Client: The target is regulatory protein RecX from Acidiluteibacter ferrifornacis: MPILISISVNLSKVTITHSMNHFQNPLTLEKVLDKAQKFCLYRERSEVEMERKMKEWGADQKIIDKVLDDLIDSKFVSNKRFSMAYARGKFNVKGWGRIKIRQGLKFHKISDSLILEAFEQIKLEDYKKTLEKVIVKKMPESLKELDKNEQFELKGKLYRTAAQKGYESALIIEILDELFKE

The starting minibinder is: MKSLKELLEEAKEKYDDDDQKTFELLKKVGKANGYSDKEIIDIFLEGFEDTEAADKFIEKLIFQ

A model of the two together, with the target as the first chain:
Amino acid sequence: MPILISISVNLSKVTITHSMNHFQNPLTLEKVLDKAQKFCLYRERSEVEMERKMKEWGADQKIIDKVLDDLIDSKFVSNKRFSMAYARGKFNVKGWGRIKIRQGLKFHKISDSLILEAFEQIKLEDYKKTLEKVIVKKMPESLKELDKNEQFELKGKLYRTAAQKGYESALIIEILDELFKE
Amino acid sequence: MKSLKELLEEAKEKYDDDDQKTFELLKKVGKANGYSDKEIIDIFLEGFEDTEAADKFIEKLIFQ
């Protein structure tokens, strides 16, 4: 039972007449909430993501604020769940390093403490293996046919590739040094 | 028994330029092969180039 209905008619019953004019009606709180809940069911959403999306749908700001509070209270939206899923997905599926994942999480206004918590899911061993795969995918079959200058140029190209994926410089250099000494 | 990934690739081949028809076919064959709605949705959305593209598809489903 809506709180507004119970508040407005504390002393009497209200008969609600069924009337529909959905083609000309602006977005109501109930319509926005229904669509927002459905949007959340497809994947985890951040708080700011839902606010931005409802604005794109044309919802008025008072409705956005109230729907967002409801989504948080009912646990349809959780920045903690979002950040965990985001970090896991970007690392496992896209092979992103932590620098790039952090940038995406900051765009979603995720706190530093939640970012650190999300990264705890990623074991350093797995992180290094994925970085190595990112680099090896771009390497030739053999380094034997490259002179020292050609190996230096390739090393630089591989470094830039891994850095673009968001991996830390010290870790990239460590992996490259291992791969190029055989 | 075909994996959900294989079923997705087959559906994409049939409806290469129509994400909605691909999704509807994947739901049908995925359910017939015992996959849950969540599993089917997750694999389909992973197939988009990025989350923005996936979200635009979701919006079309919600606002139809």

Consultant: All structures and binding effects here come from computation, not measurement.

Client: What does I41G + E49P + D50Q + T51S do to the binder? I41 rests on target Y42, E49 and T51 graze target K94 and R43 respectively, and D50 has no steady partner.

Consultant: Predicted affinity rises sharply, making this mutant the running best. The binder shifts, and G41 gives up target Y42. Q50 nestles against target R43, E44, A85 and Y86 and hydrogen-bonds to the E44 backbone, while the S51 backbone bonds to target R43. Binder D16 and D19 gain salt bridges to target K137 and K94. Better loop anchoring may explain the gain, though no edit is isolated.

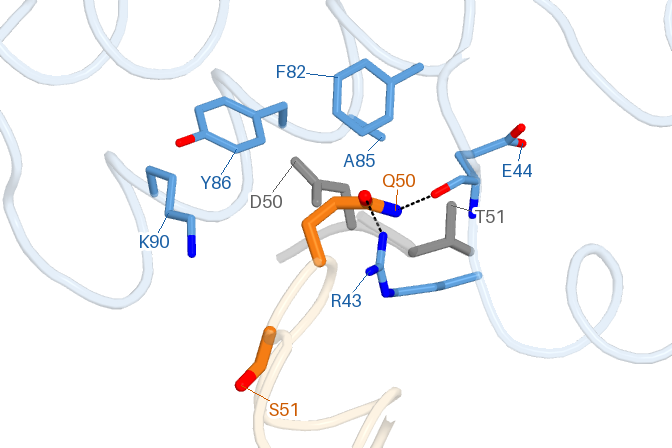
D50Q and T51S near target R43, E44, A85 and Y86, with the old binder overlaid on the new pose, old side chains gray, new ones orange and target residues blue. In every panel, a dashed line is a polar contact in that particular model; the description keeps to bonds found in a majority of the models.

Client: And D16Q + F63I? D16 pairs with target K137, and F63 lies against target K35 and W57.

Consultant: The mutant ranks worse and is dropped. Q16 reduces the salt bridge to a hydrogen bond, and I63 only brushes target K35. Either loss could be responsible.

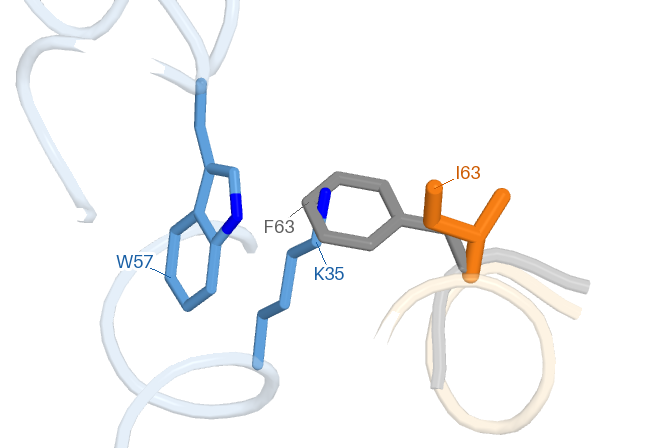
F63I beside target K35 and W57.

Client: What about F48Y, where the ring sits on target V93?

Consultant: It scores above the running best and replaces it. Y48 keeps that packing, and binder D17 gains a salt bridge to target K165. The added hydroxyl has no evident target partner, so the benefit may be indirect.

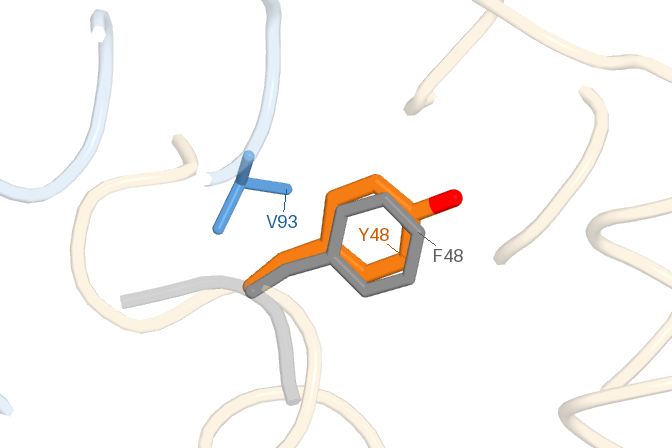
F48Y beside target V93.

Client: How does L45I + S51P + E59K + I62L fare? L45 touches target Y42, and S51 bonds to target R43. E59 packs on target F39, pairs with K53 and hydrogen-bonds to W57. I62 contacts target K35, K38, F39 and Y42.

Consultant: It ranks far worse and is discarded. No reliable pose emerges, so the causes are uncertain. Proline lacks a backbone NH, and lysine at 59 would put a positive charge by target K53.

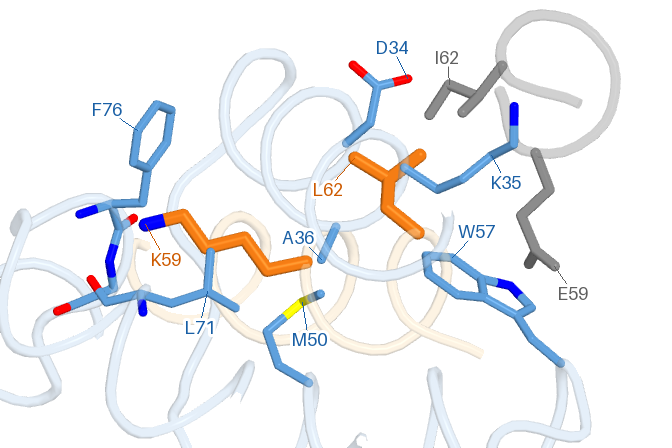
I62L and E59K overlaid on the earlier pose, with target residues including K35, M50 and W57.

Client: What happens with K56N? Binder K56 just grazes target E56.

Consultant: Predicted affinity falls steeply, so K56 stays. N56 brushes target K53, and binder Q50 loses a hydrogen bond to target R43. Lysine may offer useful charge attraction, but such slight contacts don't explain the size of the drop.

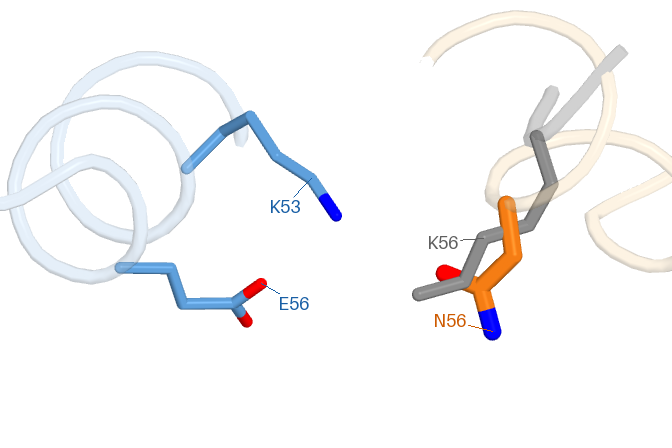
K56N near target K53 and E56.

Client: And K28E + G41I? Neither old residue has steady contact with the target.

Consultant: The pair is predicted to weaken binding and is not kept. I41 regains target Y42 and E28 has no steady partner, but binder D16 and D17 lose their links to target K137, K94 and K165. Those losses may outweigh the packing, though I can't assign them to either edit.

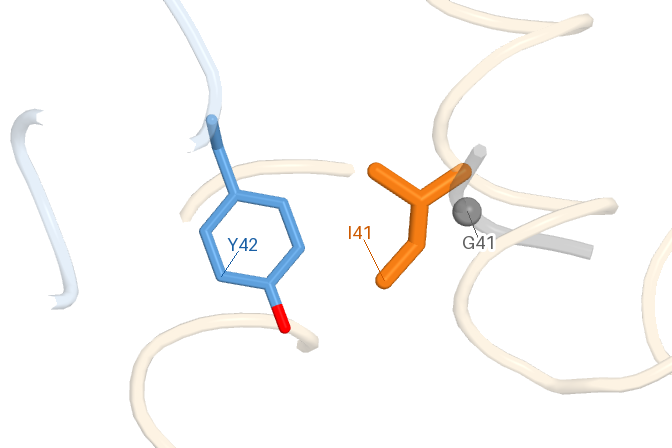
G41I beside target Y42.

Client: What of D17L + E59F? D17 bonds to target K94 through its backbone and pairs with K165, while E59 engages target F39, K53 and W57.

Consultant: This scores far below the running best, which stands. The binder has no dependable placement. Both edits trade an acid for a hydrophobic group, probably a poor match for the target's lysines.

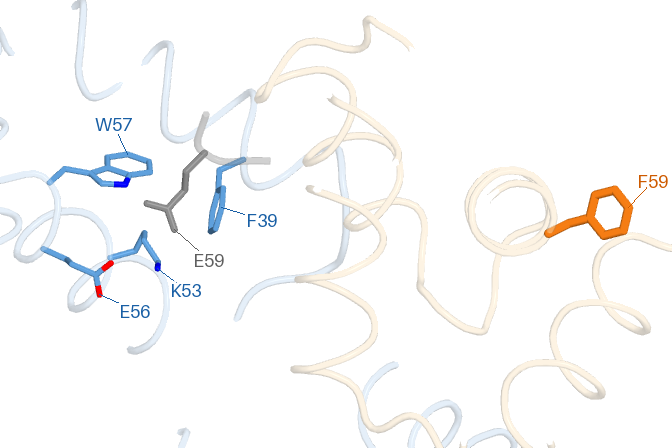
E59F overlaid on the earlier pose, near target F39, K53, E56 and W57.

Client: How about D17H + K56R? D17 holds target K94 and K165, and K56 lightly touches target E56.

Consultant: The mutant ranks worse and is set aside. R56 forms a salt bridge with target E56 but also approaches the like-charged K53, and H17 has no steady contact. The new bridge apparently can't make up for the other changes.

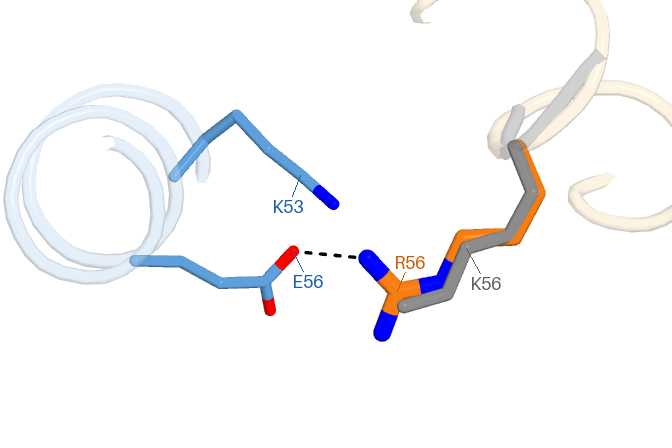
K56R near target K53 and E56.

Client: What does F63L do alone? The phenylalanine rests on target K35 and W57.

Consultant: It is predicted to weaken binding greatly, so F63 remains. L63 keeps target K35 but loses W57, and binder I62 loses its backbone hydrogen bond to K35. Isoleucine also missed W57, suggesting that the aromatic ring's reach matters.

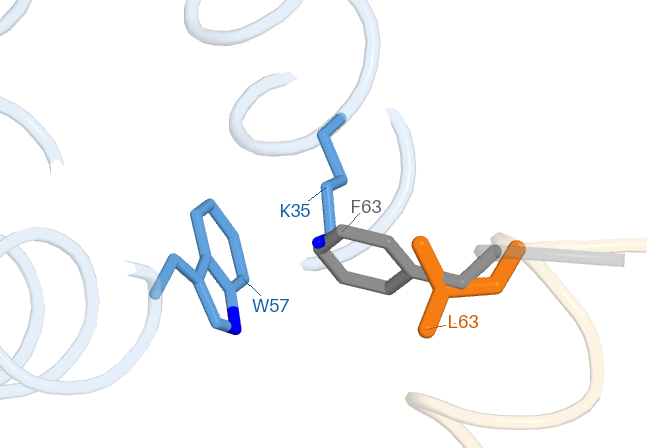
F63L beside target K35 and W57.

Client: And Q50K? Q50 packs on target A85 and Y86 and hydrogen-bonds with R43, E44 and K90.

Consultant: Predicted affinity falls a long way, and Q50 stays. There is no trustworthy pose to inspect. Lysine cannot accept hydrogen bonds as glutamine's amide does, and its charge may be unwelcome near target R43 and K90.

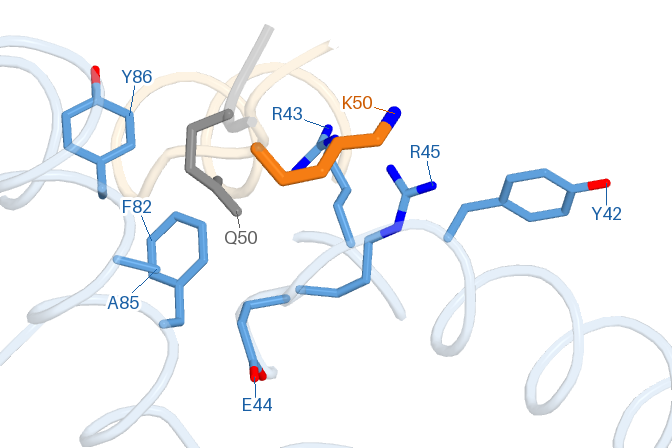
Q50K overlaid on the earlier pose, near target R43, E44, A85 and Y86.

Client: What about G47K + Y48Q + Q50H + L61W? G47 grazes target V93, Y48 packs against it, Q50 bonds with target R43, E44 and K90, and L61 brushes target Y42.

Consultant: It ranks far worse and goes no further. W61 packs on target Y42 and H50 on target F82, A85 and Y86, but the hydrogen bonds at 50 vanish, and Q48 only skims target V93 and K94. The added packing seems not to replace what is lost, though the edits can't be separated.

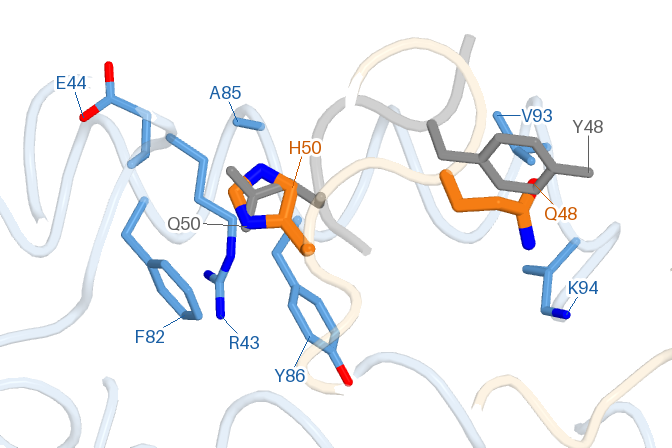
Q50H and Y48Q with target residues including R43, E44, Y86 and V93.

Client: How does G41I + L45N do? G41 has no steady partner, and L45 lies against target Y42.

Consultant: Predicted affinity rises, and this becomes the running best. I41 packs on target Y42 while N45 hydrogen-bonds to its backbone. Binder P49 settles on target G89 and V93, and binder D17 adds a salt bridge to target K94. Since G41I scored lower alongside K28E, context seems to matter: here the edits may complement each other around the tyrosine.

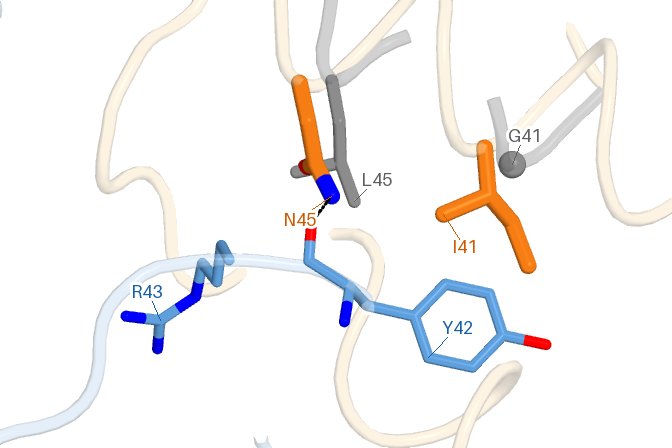
L45N and G41I near target Y42 and R43.

Client: And D17P + D42E + N45E + I62W? D17 pairs with target K94 and K165, D42 grazes target Y42, N45 bonds to its backbone, and I62 fits against target K35, K38 and F39.

Consultant: The mutant scores far below the running best and is dropped. No convincing pose forms. Proline removes the charge at 17, glutamate lacks asparagine's side-chain hydrogen-bond donor, and tryptophan may be too bulky at 62. Any of these could contribute.

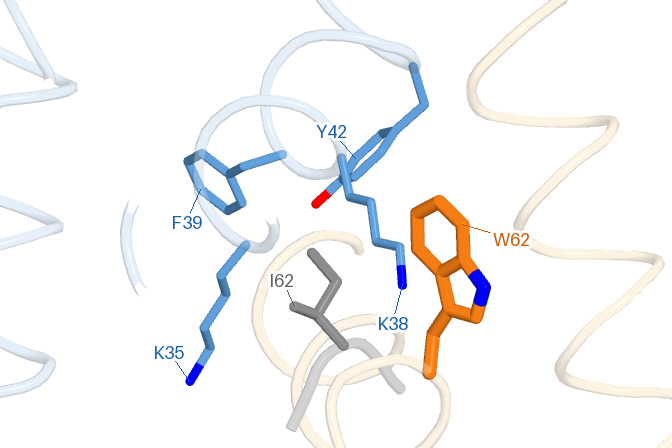
I62W near target K35, K38, F39 and Y42.

Client: What does S51E + E52M do? The S51 backbone bonds to target R43, which E52 only brushes.

Consultant: Predicted affinity falls, so neither edit is kept. E51 pairs with target K90 instead, and M52 still just grazes target R43. Binder D17 loses its links to target K94 and K165, so the new salt bridge may come at the expense of better anchors.

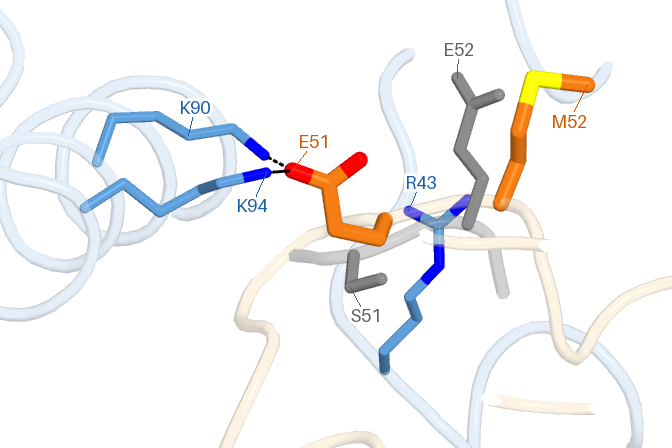
S51E and E52M near target R43, K90 and K94.

Client: What about E59R? E59 packs on target F39, pairs with K53 and bonds to W57, though it lies near the like-charged target E56.

Consultant: It ranks far worse, and E59 stays. The binder shifts, leaving R59 against target W57, while binder D17 loses its salt bridges and Q50 its bond to target E44. Attraction to target K53 probably matters more than repulsion from E56, consistent with the poor showing of the mutants carrying lysine or phenylalanine here.

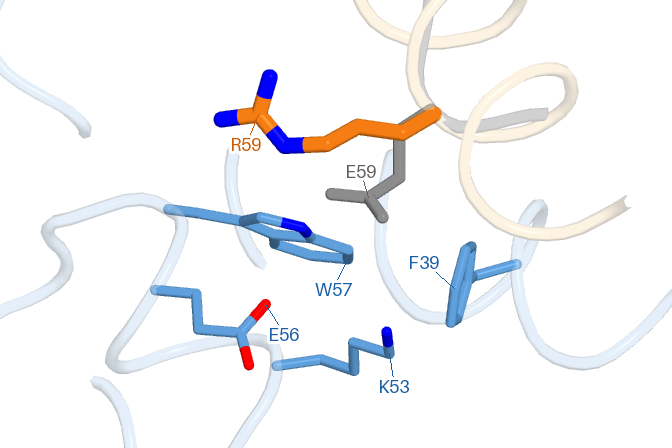
E59R near target F39, K53, E56 and W57.

Client: And V29E + Q50D? V29 has no steady target contact, while Q50 packs on target A85 and Y86 and bonds with E44 and K90.

Consultant: This scores below the running best and is not adopted. D50 gains a salt bridge to target K90 but loses E44 and A85, perhaps because it is shorter and lacks the amide donor. E29 has no steady partner, though it could disturb the binder's fold.

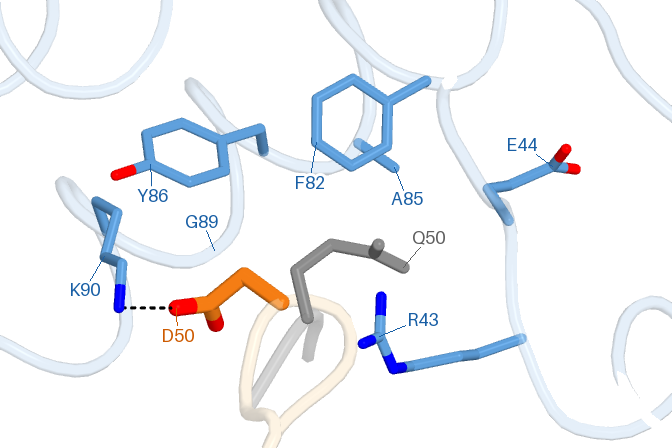
Q50D near target E44, A85, Y86 and K90.

Client: Which design comes out best overall?

Consultant: The mutant from G41I + L45N, which ranks far better than the start and has a confidently predicted interface. With I41 restored, its net edits are L45N + F48Y + E49P + D50Q + T51S.

Its sequence is: MKSLKELLEEAKEKYDDDDQKTFELLKKVGKANGYSDKEIIDIFNEGYPQSEAADKFIEKLIFQ

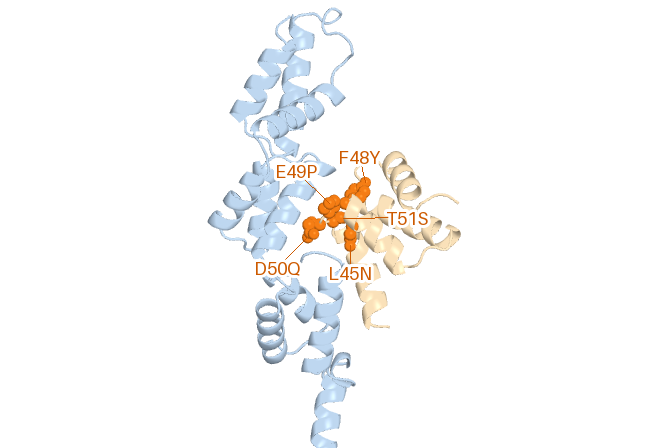
The final complex, with the target pale blue, the binder pale orange and side chains that differ from the start as orange spheres.

Client: What does this target want from a binder?

Consultant: The predictions favor hydrophobic packing on its exposed aromatics, with acids facing its basic residues. On the binder's fourth helix, I58 and I62 cover target F39, and an aromatic at 63 reaches target K35 and W57. Acidic D55 pairs with target R43 and R45, and E59 with target K53. Lysine is preferred to asparagine at 56.

On the third helix, I41 packs on target Y42 while the N45 amide bonds to its backbone. In the following loop, the predictions favor tyrosine at 48, P49 against target G89 and V93, a neutral glutamine at 50 reaching target E44, A85 and Y86, and S51 with its backbone bonded to target R43. Acids at 17 and 19 meet target K94, with D17 also reaching K165.

They disfavor positive charge at 50 or 59, an aliphatic replacement for F63, and combinations that gain a local contact while loosening D17.